The target, a FecR protein domain-containing protein from Cyanobacteria bacterium SID2: MTKYTVLILIAPFLLGSTIARAETYEGKCLNFRLEEFKDCTISIDPSTIDLEFKREQYQTENLSIRTGQVVEIAAGEYAQQLFTTEGSIIGRILIGNAVSIGQLLYNRNDQQFVVQYINNQRERQATAILIDRDETEAMSNDLSDSTGMSIVYQPPEEETLVDGEELLDIDLPDIDLPNINLPDIDL

The starting design, a minibinder of 67 residues: SKARLEQMMAEIYYLEGNARGFFAEMKANERGSDDWRFYRRARRRTLRMLRANLRQFEREYRAAKAA

This is the structural model for those sequences.
Amino acid sequence: MTKYTVLILIAPFLLGSTIARAETYEGKCLNFRLEEFKDCTISIDPSTIDLEFKREQYQTENLSIRTGQVVEIAAGEYAQQLFTTEGSIIGRILIGNAVSIGQLLYNRNDQQFVVQYINNQRERQATAILIDRDETEAMSNDLSDSTGMSIVYQPPEEETLVDGEELLDIDLPDIDLPNINLPDIDL
Amino acid sequence: SKARLEQMMAEIYYLEGNARGFFAEMKANERGSDDWRFYRRARRRTLRMLRANLRQFEREYRAAKAA
């Protein structure tokens, strides 16, 4: 095993990059192979959300999620629903029984976040985090700041979708993607 | 720098691929279903990011050419 060299370079000219801070939390992360929550470190910075399991045997399940690939962050009642509802994203990822995991969360554990994201294969994914109650507000702020998204605490309303919903979606004209003809970089 | 602009181009093309893929996934699902709504949100977010990155690239490219 090659030893890494910690290069503490004297780079005074890089001091202007002060926004590259990471906020780190200790909590529990959902391990999908075991269908259990295990101790992990959660690091949030402007570019990534990193979930690192503390025990080496679980570290093959570590996740690094690019903040630009996050689609939705759920908490409160919505996060709970994502565990208990048949056909939910969590229930479809777990091979076992997502209801059992939801029971482990208890109503008293309203300190959960479910992060829904797209992986590099453009597949819908989700993962879950448990954090101490006194750190929930700080984590909510960091997740919102890093992703530019508000945390969703209530299940989205779904019964109002009708045929007219598609006509009201102004994004359909944007189906024609911008013409991406970037110039050759000749500086 | 040139390396910076190349990184921005790579990100722009990545976002374009995602937008095309999310639209395909959206259409492959029943309208109004949970997956349909999810991929529609993913596409909308991706398009916003793509447009922002295109604007930023144009600004930095113009500044680099003017130097």

The site has three parts. On the target's strands, V71 and I118 form a hydrophobic patch bordered by E72, R122 and R124. An acidic stretch runs from E158 to D169, and the tail beyond it offers L177, I180, L182 and I185. The binder, two helices joined by a loop, sets F22 and F38 on the patch, turns arginines toward the acids, and meets the tail with mostly nonpolar side chains. All structures and binding outcomes here come from prediction rather than experiment.

Each mutant is built on the current lead, the best design up to that point. Among the residues named, those numbered 66 and above are the target's and the rest are the binder's.

## Mutant 1: E11, Y14, R37 and L50

Were the binder to take on E11->L, Y14->F, R37->N and L50->E, the predicted result would be weaker binding. The mutant cannot be placed reliably, so only the old contacts offer clues. E11 and Y14 merely graze the target, whereas R37 lies against its E158 and L50 against its P178 and I180. A carboxylate is probably a poor partner for those nonpolar tail residues, though any of the mutations may contribute.

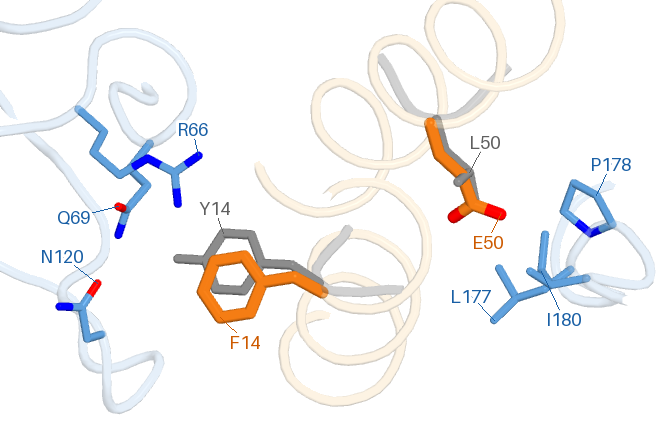
Y14->F and L50->E overlaid on the lead's pose, with old side chains gray, new ones orange, and target residues including R66, Q69, P178 and I180 blue. Only one of the repeated predictions is pictured each time, with dashes for its possible hydrogen bonds; some don't hold up in repeat predictions, and the text doesn't count them.

## Mutant 2: Q56

The computed reading of Q56->E is probably no real difference in affinity. Neither side chain keeps a contact with the target from this position on helix 2, which may be why the added charge is tolerated. The starting design remains the lead.

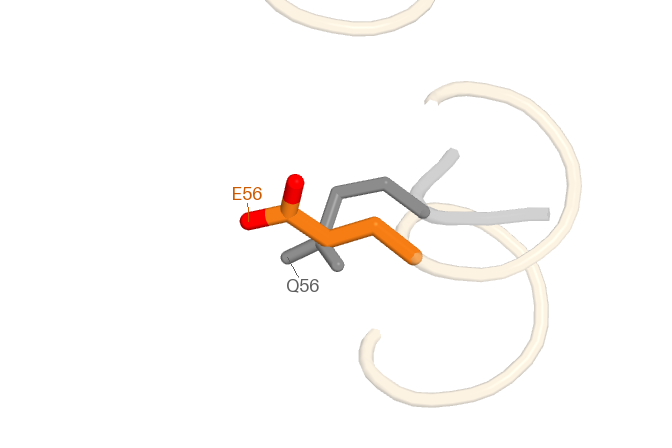
Q56->E, with no target residue near enough to be drawn.

## Mutant 3: F22

Next to the current lead, the F22->Y mutant is predicted to bind far better. Tyrosine keeps this helix 1 ring against the target's I118 and adds a hydroxyl with no evident partner, so the local contact does not explain the gain. Elsewhere, Y14 now rests on R66 and hydrogen-bonds to it, and Y39 bonds to the backbone of R122, while K2, I12 and E16 give up some packing on the tail. The binder may be settling more favorably around the patch. F22->Y is carried forward.

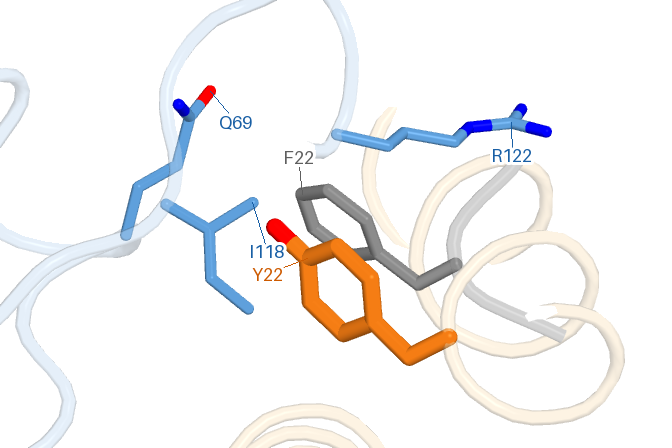
F22->Y beside target residues Q69, I118 and R122.

## Mutant 4: R31, R44, R48 and Y61

With R31->F, R44->E, R48->K and Y61->L, the expected result is an improvement in binding. In the current lead, the loop residue R31 only brushes the target's D163; phenylalanine there nestles against L161, E165 and E166. Even an acidic stretch offers a ring some nonpolar surface, here a leucine and the glutamate methylenes.

Positions 44 and 48 have no lasting contact in either design. L61 gives up the tyrosine's contact with I185, and R40 loses its salt bridge to D169. F31 is thus the likeliest source of the gain, although it is not tested alone. All four mutations pass into the lead.

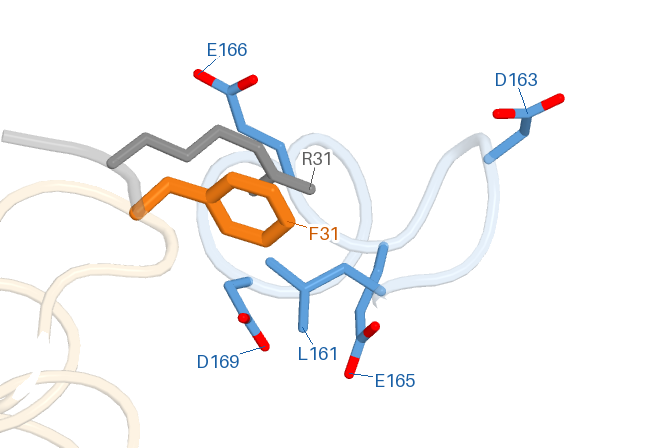
R31->F among target residues L161, D163, E165, E166 and D169.

## Mutant 5: L5, F31, R37 and L54

The forecast for L5->N, F31->N, R37->A and L54->Q is probably a large loss in affinity. The polar replacements for L5 and L54 loosen their hold on the target's I185 and I180, and N31 retains only L161. Alanine cannot supply R37's salt bridge to E158 or its hydrogen bond to the E159 backbone. The binder shifts, and a new bridge from R41 to E159 apparently fails to compensate.

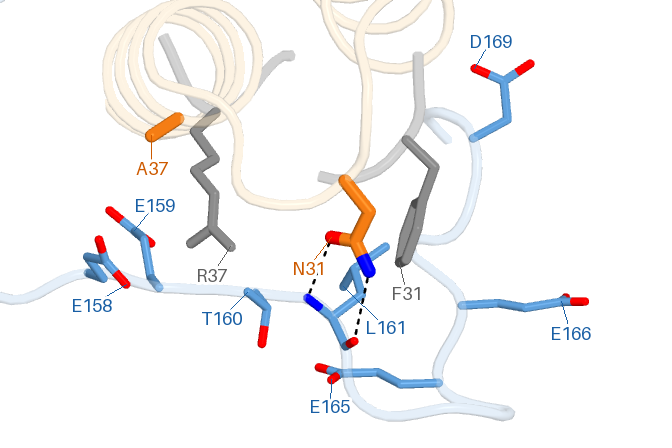
F31->N and R37->A near target residues E158, E159, L161, E165 and E166.

## Mutant 6: Y14, K27, L50 and R51

Beside the current lead, the mutant bearing Y14->R, K27->L, L50->E and R51->K is modelled as binding far worse. No dependable complex emerges. In the lead, Y14 on helix 1 hydrogen-bonds to the target's R66 and Q69, and an arginine there would plausibly be repelled by R66. K27->L also removes a positive charge beside D169, and L50->E again puts an acid near the tail. R51 has no regular partner to lose.

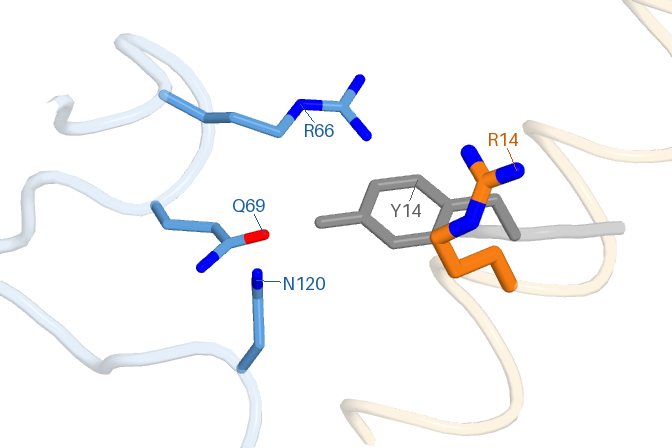
Y14->R overlaid on the lead's pose, with target residues R66, Q69 and N120.

## Mutant 7: K27, F38, R41 and R45

Should the binder acquire K27->Q, F38->I, R41->K and R45->M, binding is predicted to fall sharply. The mutant's placement is uncertain, but the lead shows what helix 2 puts at risk. F38 spans the target's V71, Q116, I118 and R124, R41 pairs with E72, and R45 hydrogen-bonds to the backbone of T67, V70 and T147. Isoleucine lacks the ring's broad face and methionine's side chain cannot donate those bonds, so the center of the interface is probably undermined.

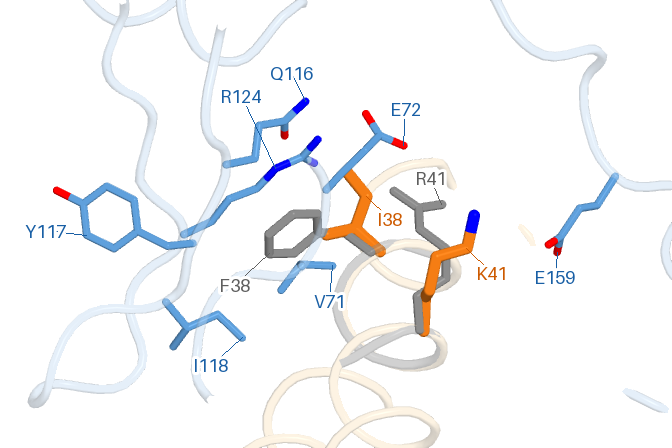
F38->I and R41->K overlaid on the lead's pose, with target residues V71, E72, Q116, I118 and R124.

## Mutant 8: R43

For R43->N, the prediction is probably little change in affinity. The helix 2 arginine only skims the target's D176, and asparagine finds no stable partner, so little seems to be at stake. F23 gains a contact with L172 to no clear benefit, and the mutation is not kept.

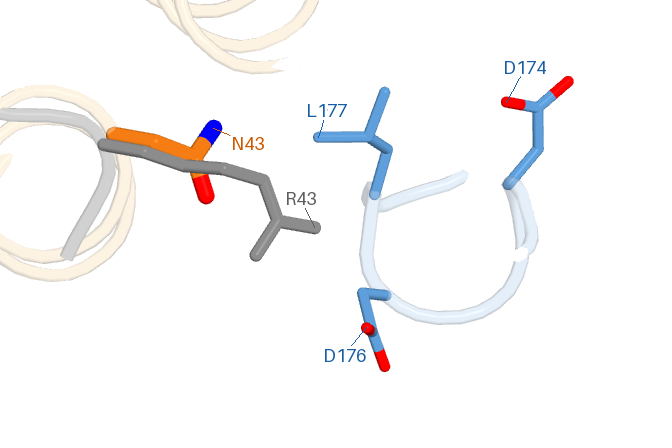
R43->N near target residues D174, D176 and L177.

## Mutant 9: K2

Compared with the current lead, the K2->L mutant is expected to bind much more weakly. Lysine at the start of helix 1 lies against the target's L187, a contact that leucine fails to keep despite being more hydrophobic. Farther away, the G17 backbone loses its bond to R122, F31 leaves E165, R37 no longer rests on E159, and E44 comes near the like charge of E165. These scattered changes may account for the loss, but the contacts do not show how one terminal mutation causes them.

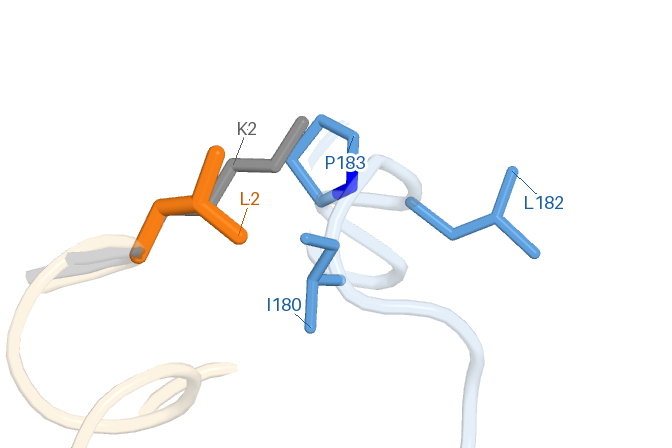
K2->L, with the old binder overlaid on the new pose, near target residues I180, L182 and P183.

## Mutant 10: M9, N18, R20 and F31

Were M9->F, N18->D, R20->K and F31->K introduced, the computed result would be a large loss of binding. D18 gains a salt bridge to the target's R122, but F9 lacks methionine's contact with I185, K20 lets go of L177, and K31 scarcely reaches E166. The binder moves, and R37 loses its bridge to E158 and its packing on E159 and L161. Matching charges seem an inadequate exchange for close packing.

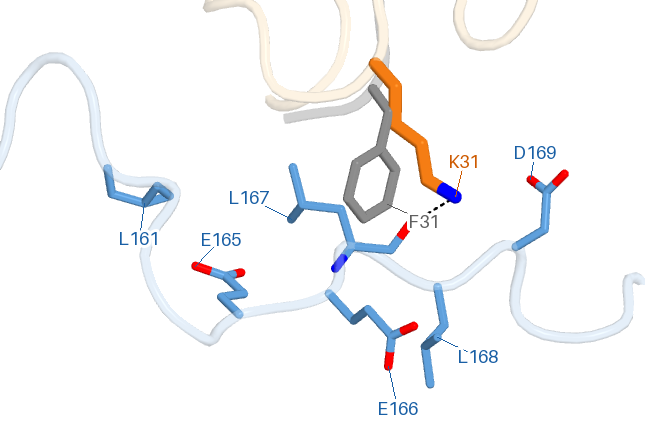
F31->K beside target residues L161, E165, E166 and D169.

## Mutant 11: L5, M9, D34 and R37

The modelled verdict on L5->I, M9->A, D34->W and R37->H is probably a steep drop in affinity. Its bound arrangement is unresolved. In the lead, D34 and R37 tie the start of helix 2 to the target's R124 and E158 through salt bridges, which tryptophan and a mostly neutral histidine are unlikely to replace. Alanine is also probably too short to cover L182 and I185 as M9 does.

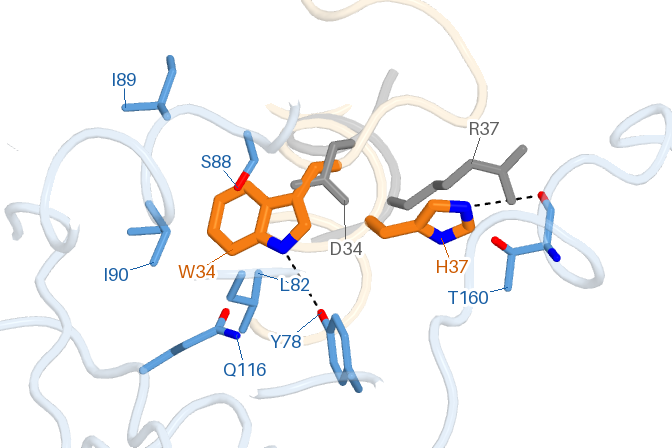
D34->W and R37->H with target residues including Y78, L82, I89, Q116 and T160.

## Mutant 12: Y22, F31, R40 and F57

Against the current lead, the mutant with Y22->E, F31->L, R40->L and F57->A is predicted to bind far less well. It yields no trustworthy structure of the complex. The mutations remove aromatic rings from the target's I118, L161 and L182, along with the charge that pairs R40 with E159 and E165. Every part of the site is affected, so the cost cannot be assigned to one position.

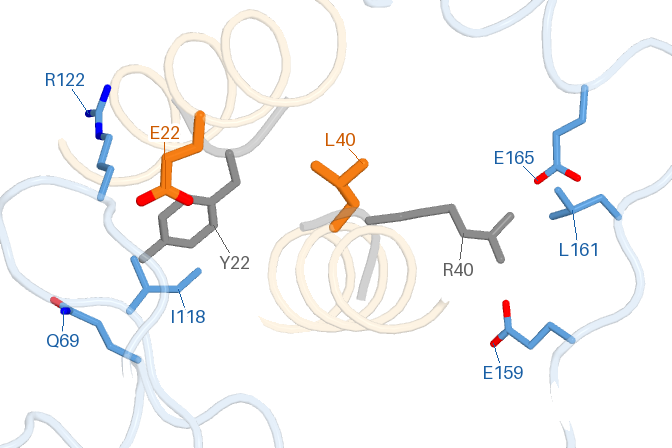
R40->L and Y22->E overlaid on the lead's pose, with target residues I118, R122, E159 and E165.

## Mutant 13: A19

If the binder takes on A19->R, the expected result is essentially unchanged binding. Alanine on helix 1 hardly meets the target's L177, whereas arginine reaches D171 to form a salt bridge, and M9 picks up P178. The new ion pair may only repay the cost of desolvating and ordering a long side chain. The lead keeps A19.

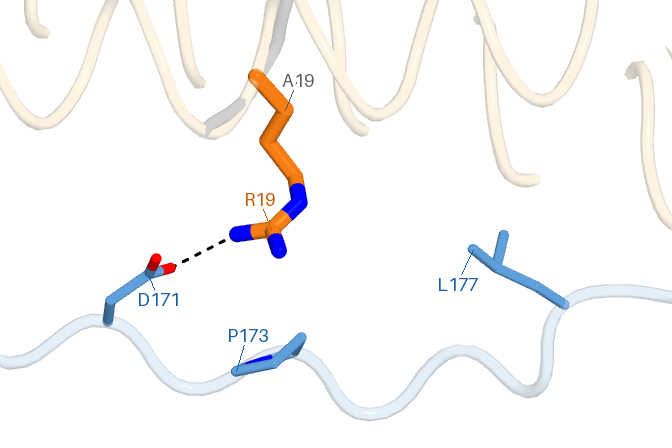
A19->R near target residues D171, P173 and L177.

## Mutant 14: M9, F23, L47 and L50

The computed outlook for M9->I, F23->W, L47->P and L50->I is probably much lower affinity. New packing does appear, with W23 on the target's L172, P47 on I175, and I50 on I175 and L177. However, position 9 loses I185 and R40 loses its bridge to E165. Proline, which lacks a backbone NH, may also destabilize helix 2, a cost that contacts alone would not reveal.

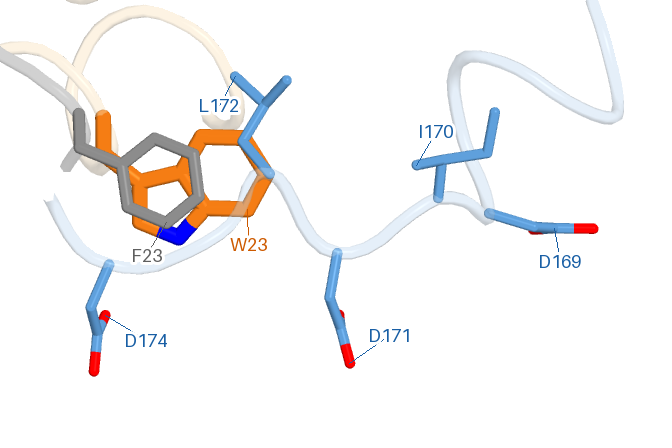
F23->W beside target residues D169, I170, D171, L172 and D174.

## Mutant 15: Y22, R40, R45 and F57

Relative to the current lead, the Y22->R, R40->S, R45->Q and F57->M mutant is modelled as a far weaker binder. No convincing bound position is found. Arginine at 22 would put a charge on the target's I118, near R122. Serine cannot reproduce R40's salt bridges, and glutamine is unlikely to match R45's reach to the target backbone. Any of these, or the loss of the F57 ring from L182, could contribute.

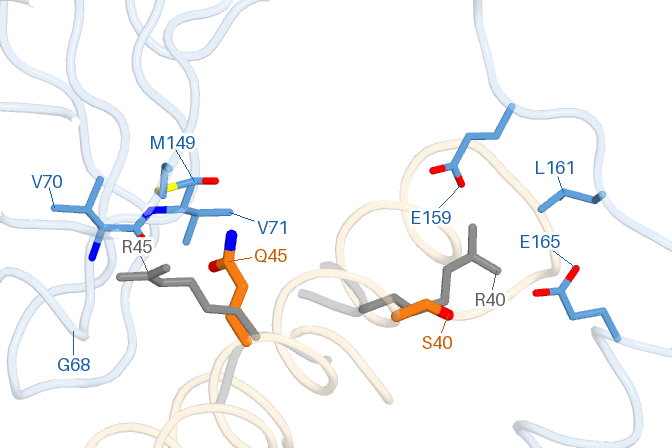
R45->Q and R40->S overlaid on the lead's pose, with target residues V70, M149, E159 and E165.

## Mutant 16: Y14, Y22, F23 and D35

Given Y14->G, Y22->M, F23->A and D35->E, the predicted result is a severe loss of binding. Glycine erases Y14's hydrogen bonds to the target's R66 and Q69 and may loosen helix 1. D35 bridges both R92 and R124, whereas the longer glutamate holds only R124. M22 still lies on I118, and new packing of A23 and M26 on I170 and of A42 on V71 seems insufficient to offset the losses.

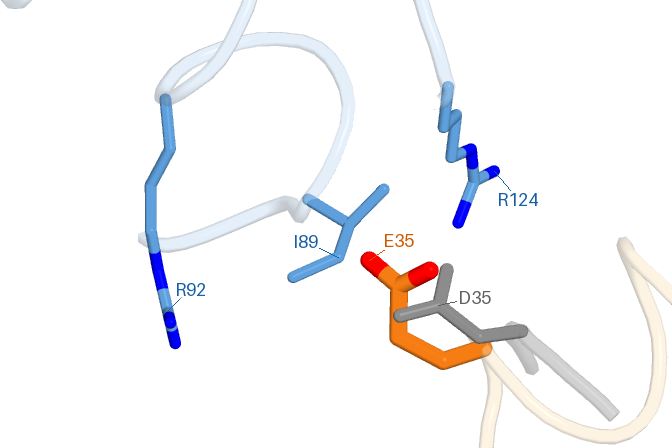
D35->E with target residues I89, R92 and R124.

## The final design and the target's preferences

The best design is mutant 4, which carries F22->Y, R31->F, R44->E, R48->K and Y61->L. Its interface is modelled with confidence, and it is predicted to bind far better than the starting design.

Its sequence: SKARLEQMMAEIYYLEGNARGYFAEMKANEFGSDDWRFYRRARERTLKMLRANLRQFERELRAAKAA

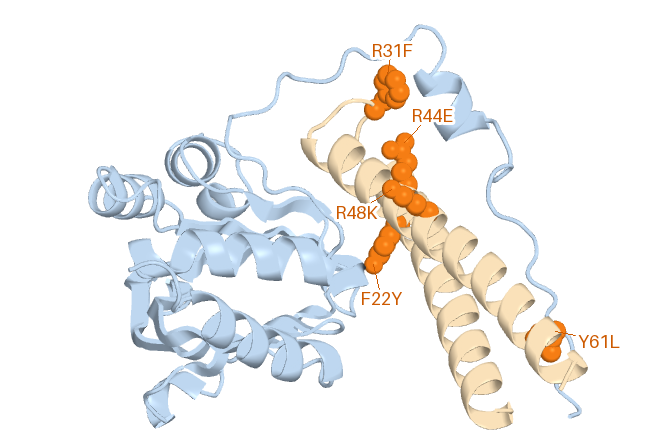
The final complex, with the target pale blue, the binder pale orange, and side chains that differ from the start as orange spheres.

At the target's V71 and I118 patch, the predictions favor aromatic side chains at binder positions 22, 38 and 39, with tyrosine at 22 the only gain traced to a single mutation. Around the patch they favor polar groups of the proper reach: Y14 for R66 and Q69, aspartates at 34 and 35 for the target's arginines, R41 for E72, and R45 for the backbone. The acidic stretch appears to want both charge and packing, supplied by R37, R40 and a phenylalanine at 31. The tail is served by nonpolar L5, M9, L54 and F57, and by lysine rather than leucine at 2. Most of these preferences are inferred from contacts and grouped mutations.

The predictions argue against placing charges at 22 or 50, trimming the interface rings and arginines, and putting proline or glycine within a helix. Positions 19, 43 and 56 tolerate the substitutions tried. An added salt bridge or nonpolar contact does not by itself raise predicted affinity, and the favored designs preserve the central contacts while engaging all three parts of the site.